The surface that this nanobody covered on RaiA, a bacterial ribosome-associated translation inhibitor, consisted of the N-terminal strand, the helix beside it, and the short stretch following that helix. It offered exposed backbone for hydrogen bonding and a hydrophobic patch bordered by charged side chains.

Target sequence: MKLSISYKHVESHKPVEIEVERHVGKLGKLLQSYSPDLVQLHGAFSKHPRTDENSCSLNLSLPTGTLHATGTGATVRASCKKAFSELEAQVKKHQSKLRKDYEWKRKRPLPRAQAIP

Starting nanobody sequence: QLQLVETGGGLVKPGGSLRLSCVVSGFSVYDYWMAWVRQAPGKELEWVSSIQPSVNVMYYEDSVKGRFTISTDNAKNTLYLQMSSLKPEDTAVYYCARSRSMFRLSAIDHWGQGTQVTVSS

A model of the two together, with the target as the first chain:
């Protein structure tokens, strides 16, 4: 999984780096079935100039689809935790759907080959 | 005993390419954050890139994104940095490092001796 981070109106990057670090390893393990070159996570962090509200936007590109999650909060920690928690839930749902699609195909009777007429 | 030994530095023209290698002994690169950190003349240490092979997570500093590629060969216990589209601003001593963190210089617990990269016309 290739990670990139962008910032808008965020003066100190260190709090963002700490919080991203808390979550990225778990996400990487959830995605270890993919080739790391084919998985990209982009995190966009922003702070509202008037309210100081923090926003975390995560975009995850997979060979099997794209997932997007957001979180907001009074702190970088809160916005980041919310966004990663949502993204992790979406990843697990995405993987579960892929597993169910595989199991459904394995269980259904195969159609007769058209080359046998 | 832990050792990190960098090779592959040299003089290259702008737009050129180099591959840095770091041969590691005393621990497995698979299990740790491994990093490349650089220091340009008269400047502070700058985090370049890091990788945790066991979770397949890679990070790149914004100035090198799309030009540099970090990787490992676990069988050779070796860390690599493939550098392309090199600029004069990339001139530095490049260090291989083991870290507890993907970003933080203060979390580095072992350093290599460094290899010089010089980008000049």
């Amino acid at each position: 999984m290739k990670l990139s981070i962008s910032y808008k109106h965020v003066e100190s990057h260190k709090p963002v780096e700490i919080e991203v670090e808390r979550h990225v390893g778990k996400l990487g393990k959830l995605l270890q079935s993919y080739s790391p070159d084919l998985v990209q996570l982009h995190g966009a962090f922003s702070k509202h100039p008037r309210t100081d509200e923090n926003s975390c936007s995560l975009n995850l590109s997979l060979p099997t689809g794209t997932l997007h999650a957001t979180g907001t909060g009074a702190t970088v920690r809160a916005s980041c935790k919310k966004a990663f928690s949502e993204l992790e839930a979406q990843v697990k749902k995405h993987q579960s759907k892929l597993r169910k699609d595989y199991e459904w195909k394995r269980k259904r009777p195969l159609p007769r080959a058209q080359a046998i007429p | 005993q832990l050792q990190l030994v960098e090779t592959g530095g040299g003089l290259v023209k702008p737009g050129g390419s180099l591959r840095l290698s770091c041969v590691v002994s005393g621990f497995s690169v698979y299990d740790y954050w491994m990093a490349w950190v650089r220091q340009a003349p008269g400047k502070e240490l700058e985090w370049v890139s890091s990788i945790q092979p066991s979770v397949n997570v890679m990070y790149y500093e914004d100035s090198v994104k799309g030009r540099f590629t970090i990787s490992t060969d676990n069988a050779k216990n070796t860390l690599y940095l493939q550098m392309s589209s090199l600029k004069p601003e990339d001139t530095a001593v490049y260090y291989c490092a083991r870290s507890r963190s993907m970003f933080r210089l203060s979390a580095i617990d072992h350093w290599g001796q460094g290899t010089q990269v010089t980008v000049s016309s």

Every structure and outcome here came from computation, with nothing measured in a lab. Residues are numbered sequentially along each chain, without an antibody numbering scheme.

At the start, the binder used mainly two loops. In CDR2, N56 and M58 paired their backbones with the target's strand at M1 and L3. In CDR3, residues S101 through R104 gathered around the target's E21. A script chose the mutations, applying each set to the best design so far, called the baseline.

The first mutant combined V55W and M58N in CDR2. Judged against the baseline, its predicted hold on the target was looser. W55 kept valine's contacts with the target's G25 and K29 and added V24. N58 preserved the backbone hydrogen bonds but lost methionine's contact with the target's P36. That lost packing may have mattered, though the two mutations were not separated.

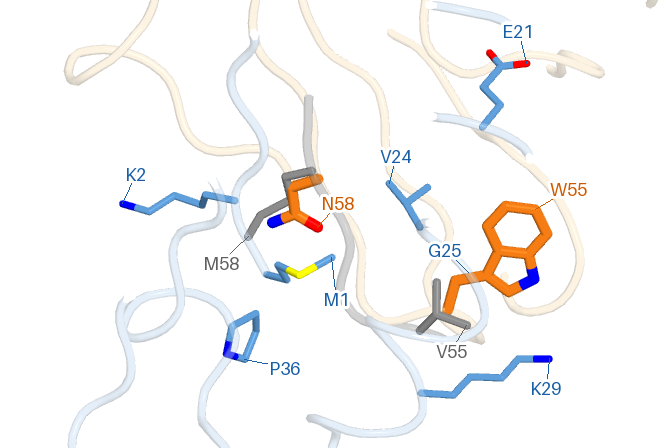
Binder mutations V55W and M58N, with old side chains in gray, new ones in orange, and target residues including V24, G25, K29 and P36 in blue. These views use one predicted model apiece and draw its polar contacts as dashes; the text counts only contacts that most of the models share.

Next came N56S with V57W, which in terms of predicted binding was a large step backward. N56 had hydrogen-bonded to the target's M1 backbone and touched P36, while V57 rested against M1 and V24. The mutant could not be placed reliably on the target. Tryptophan may have been too bulky, but the serine could also have contributed.

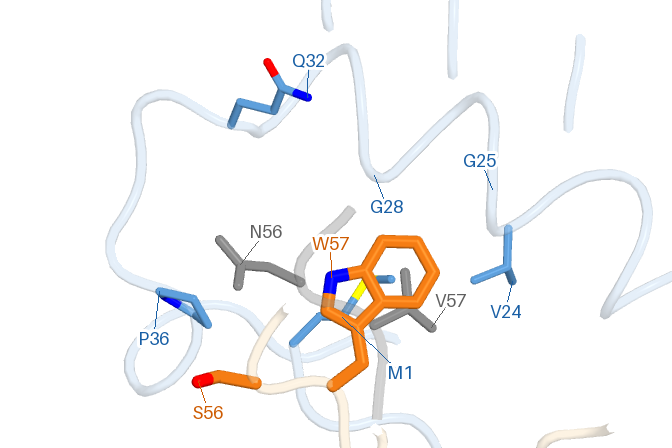
N56S and V57W near the target's M1, V24, Q32 and P36.

As a result of M102I, in CDR3, predicted affinity decreased. Methionine had lain against the target's L3, E21 and V24, with its backbone hydrogen-bonded to E21. The mutant docked differently, and I102 instead met the target's S33 through packing and a backbone hydrogen bond. In this background, the shorter, branched side chain apparently did not support the original arrangement.

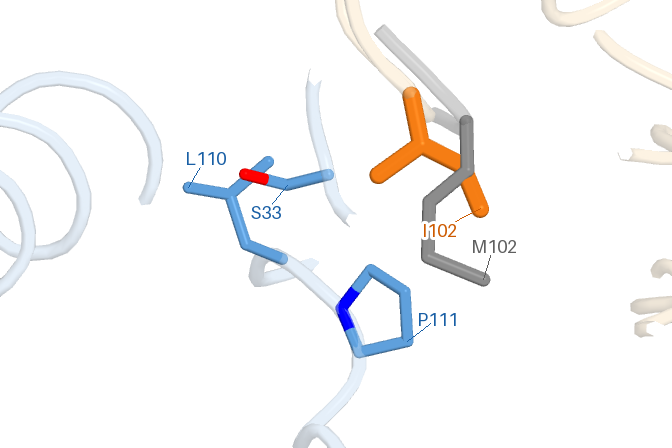
M102I near the target's S33, L110 and P111, with the old binder overlaid on the new pose.

The A107G mutant was compared with the baseline, and its computed binding was judged far worse. A107, in CDR3, had made no consistent target contact, yet the mutant yielded no trustworthy complex. The contacts did not explain this result.

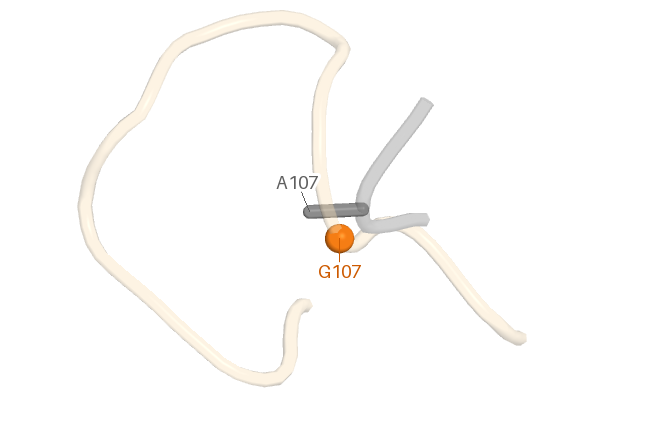
A107G overlaid on the earlier pose, with no target residue close enough to draw.

The bottom line on M102P was much poorer predicted binding, with no dependable docking arrangement. Proline lacks a backbone NH to donate to the target's E21, and its ring has little of methionine's reach toward L3 and V24. Either limitation could have hurt.

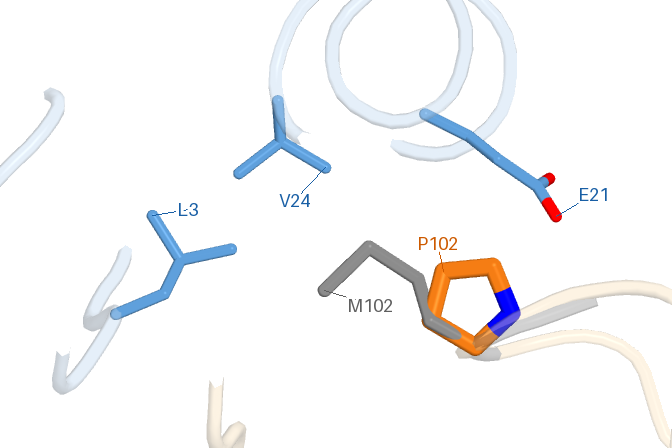
M102P overlaid on the earlier pose beside the target's L3, E21 and V24.

Relative to the baseline, the S101T mutant had a looser modelled grip. Serine had hydrogen-bonded to the target's E21, whereas the mutant's position was uncertain. Threonine retains the hydroxyl, so its extra methyl group may have crowded the loop or turned that hydroxyl away.

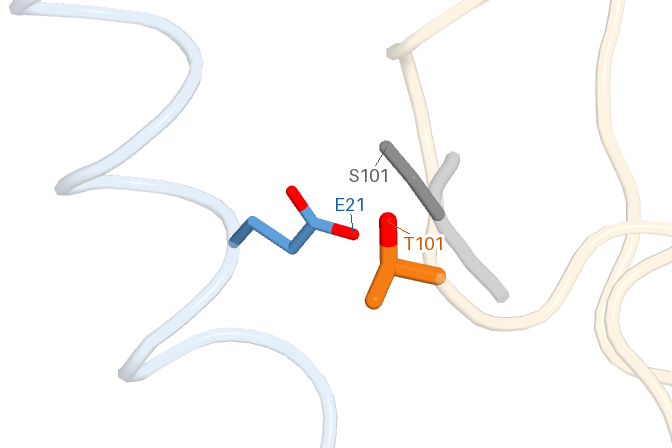
S101T overlaid on the earlier pose beside the target's E21.

For predicted binding, M102G was a major setback, and no convincing pose emerged. Glycine removed the side chain that had touched the target's L3, E21 and V24. Since it could still donate a backbone hydrogen bond, that ability alone seemed insufficient here.

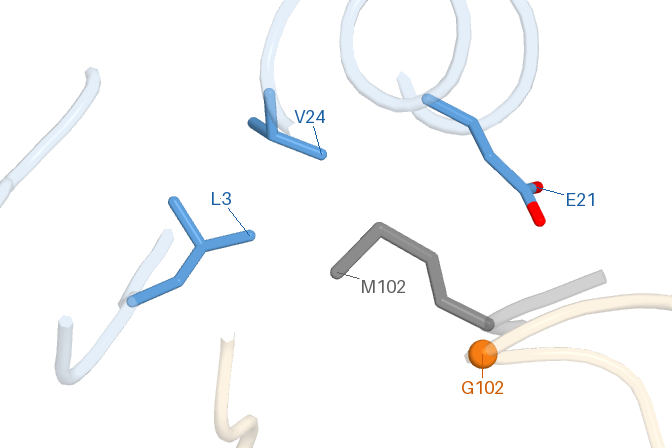
M102G with the target's L3, E21 and V24.

With R104T, expected affinity fell. Arginine had formed a salt bridge with the target's E21, which short, neutral threonine cannot reproduce. Losing that charge pair was a plausible cause, although the new complex was too uncertain to inspect.

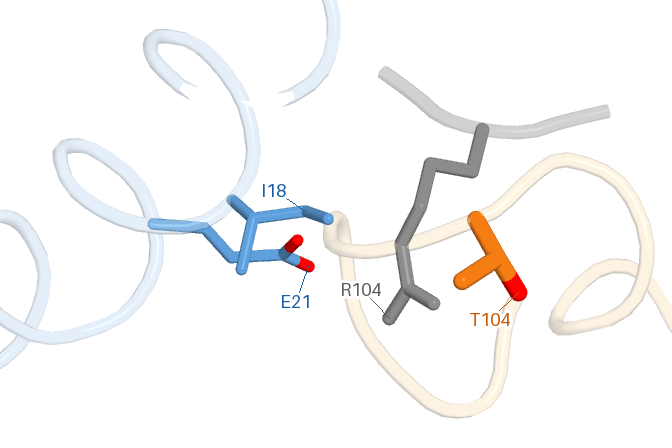
R104T overlaid on the earlier pose near the target's I18 and E21.

When V55Y was weighed against the baseline, its predicted binding came out about equivalent. Tyrosine touched the target's G25 and K29 just as valine had, so the larger ring appeared to be tolerated without adding anything. The starting design remained the baseline.

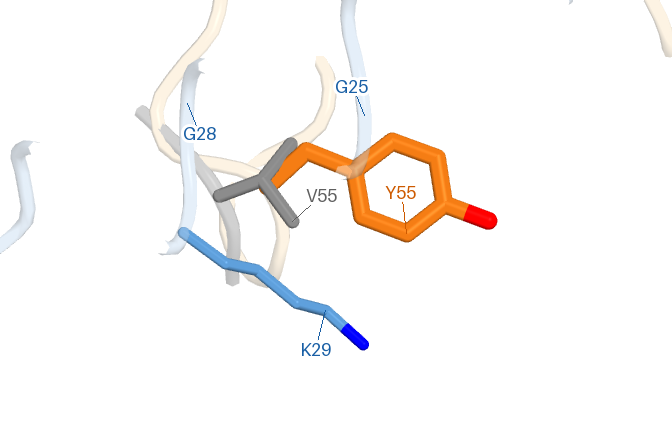
V55Y beside the target's G25, G28 and K29.

The verdict on I108V was improved predicted binding. Neither residue made a lasting target contact from this CDR3 position, so any benefit of trimming one carbon was presumably indirect, perhaps through how the loop sat against the nanobody. I108V was carried forward in the new baseline.

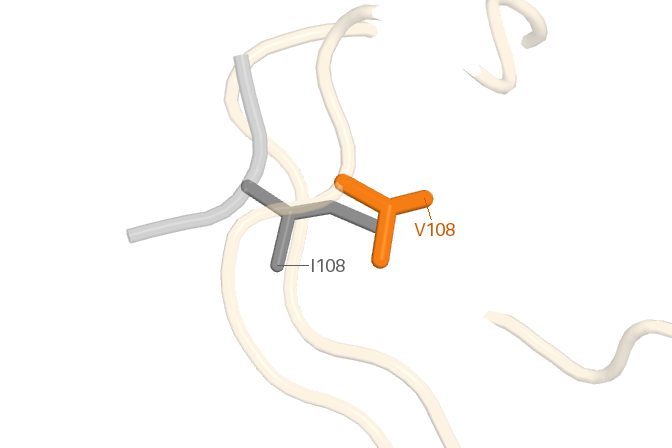
I108V, with no target residue close enough to draw.

The next mutant paired P53R in CDR2 with M102I. Against the updated baseline, its predicted hold was firmer. Proline had made no regular target contact, and R53 only grazed the target's Q32 and P36. I102 kept the packing and backbone hydrogen bond to the target's E21 but gave up L3 and V24. The binder's F103 picked up the target's L3 while losing V20, and the binder's N56 lost its contact with P36.

M102I had fared worse on the starting design, so P53R, the inherited I108V, or both may have changed how isoleucine fitted. Neither new mutation could be credited alone, and both joined the baseline.

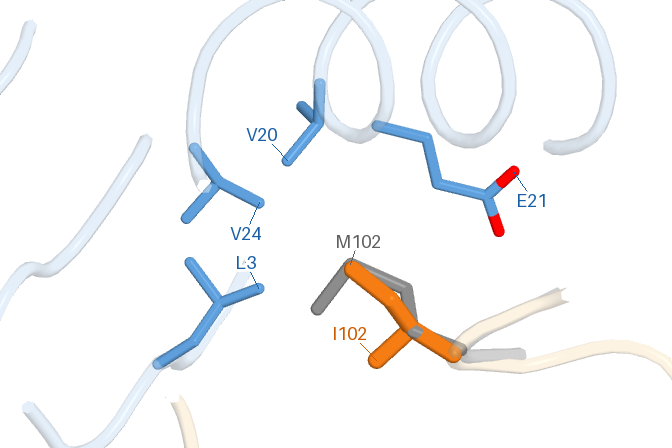
M102I with the target's L3, V20, E21 and V24.

In terms of modelled binding, M58Y with I102K was a long step backward. M58 had paired with the target's strand and touched P36, while I102 sat against E21. No reliable arrangement was found for the mutant. Lysine might seem a good partner for E21, but this position also bordered hydrophobic target residues. A poorly placed charge, the bulkier tyrosine, or both could have been responsible.

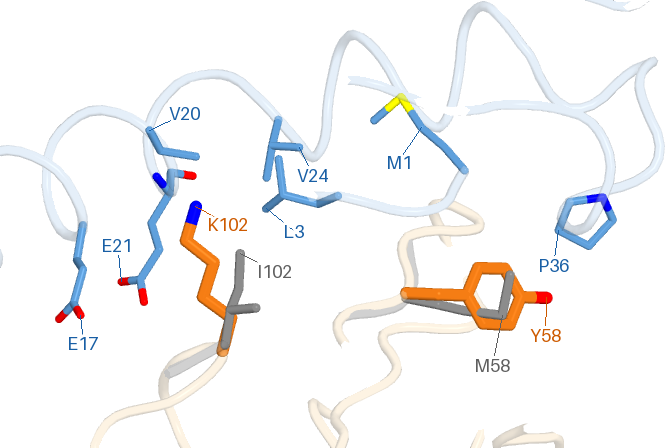
M58Y and I102K overlaid on the earlier pose, with target residues including M1, L3, E21 and P36.

As a result of S54F and V55L together, predicted affinity dropped sharply. F54 retained serine's backbone hydrogen bond to the target's Q32 and added packing against K29, while L55 touched G25 and K29 as valine had. These CDR2 contacts gave no clear reason for the drop.

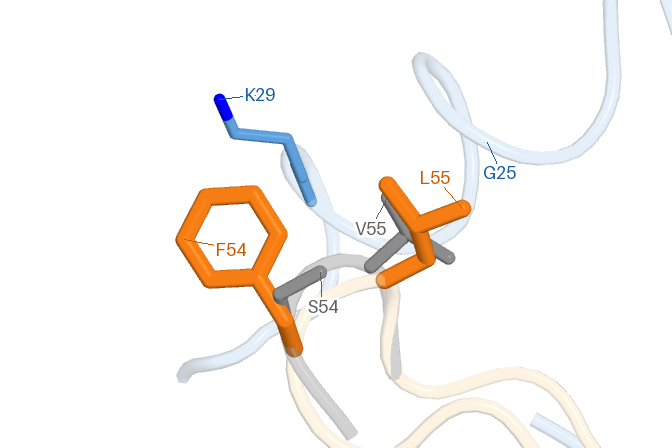
S54F and V55L beside the target's G25 and K29.

A mutant carrying Q52Y and S106D was set against the baseline, and its computed binding was judged worse. Position 52 had no persistent target contact before or after. D106 gained a salt bridge with the target's K14 where serine had had no steady partner, but the binder's R104 also came close to that lysine, and repulsion may have offset the gain. Meanwhile, the binder's N56 traded the target's Q32 for P36. Neither mutation was tested alone.

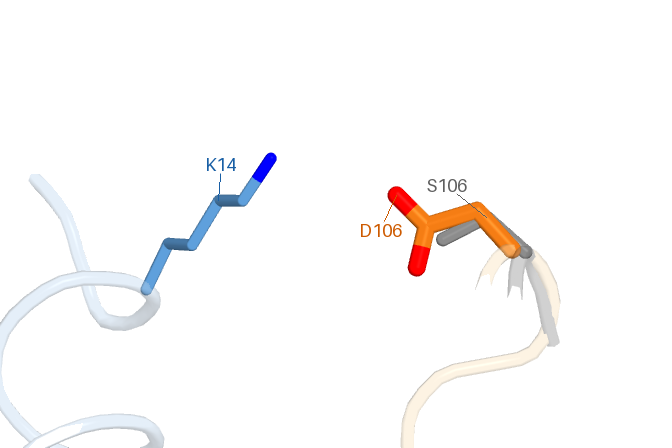
S106D beside the target's K14.

A107G was then tried on the current baseline, and the bottom line was improved predicted binding. Like alanine, glycine had no stable target contact, but packing appeared elsewhere: the binder's N56, I102 and F103 reached the target's P36, L3 and V20, respectively. A smaller, more flexible residue may have let this version of CDR3 settle more closely. The same mutation had fared far worse on the starting design, so its effect evidently depended on the intervening changes. A107G was kept.

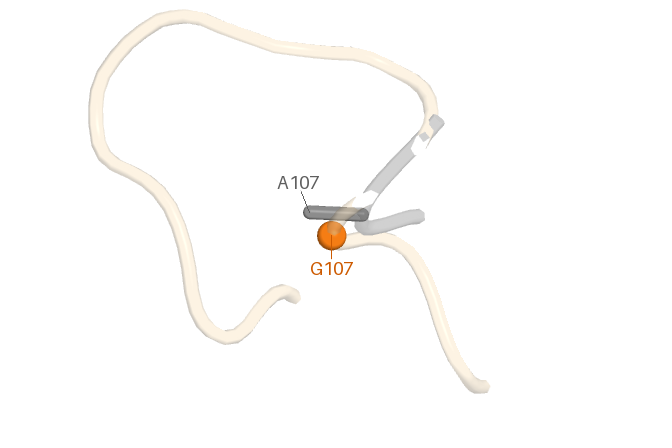
A107G, with no target residue near enough to be shown.

Judged against that baseline, R104T had a far looser predicted hold. Here arginine had lain along the target's K14 and E17 and formed salt bridges with both E17 and E21. The mutant again had no credible pose, suggesting that arginine's charge and reach mattered in both backgrounds.

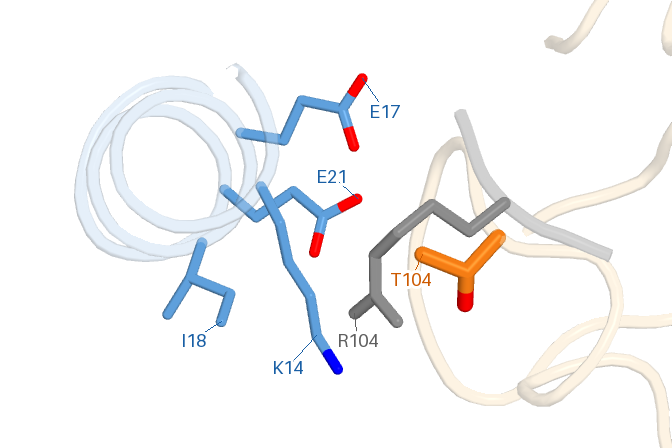
R104T overlaid on the earlier pose near the target's K14, E17, I18 and E21.

The best design overall carried P53R, M102I, A107G and I108V. Its predicted binding was far better than the starting design's, although confidence in the modelled interface was only moderate.

Final nanobody sequence: QLQLVETGGGLVKPGGSLRLSCVVSGFSVYDYWMAWVRQAPGKELEWVSSIQRSVNVMYYEDSVKGRFTISTDNAKNTLYLQMSSLKPEDTAVYYCARSRSIFRLSGVDHWGQGTQVTVSS

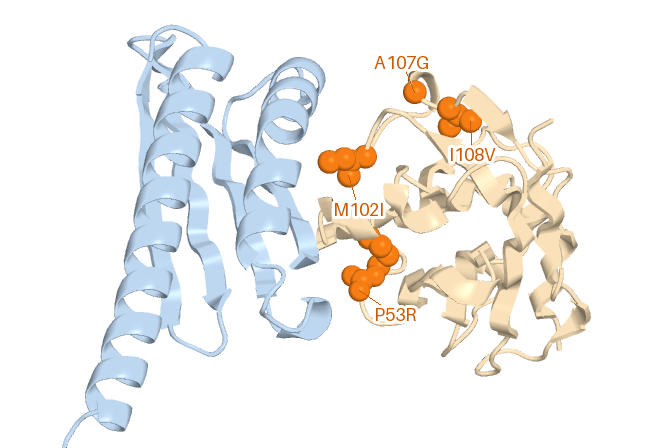
The whole final complex, with the target in pale blue, the binder in pale orange, and side chains that differ from the start as orange spheres.

Taken together, the predictions favored a binder that gripped RaiA in two places. In CDR2, N56 and M58 paired with the backbone of the target's strand and packed against its P36, while V55 and V57 covered the helix and S54 bonded to the target's Q32. Position 55 accepted valine or tyrosine. Every double mutant that put a new aromatic residue into CDR2 fared worse, though none isolated the cause.

In CDR3, the predictions favored surrounding the target's E21 with a small hydrogen-bonding serine at 101, a hydrophobic residue with a free backbone NH at 102, and a long, positive arginine at 104. The ring of the binder's F103 covered the target's L3, I5 and V20. The changes to avoid were threonine at 101 or 104, and proline, glycine or possibly lysine at 102. Smaller residues at 107 and 108 helped without steadily touching the target, but glycine at 107, like isoleucine at 102, was favored only in the company of other mutations.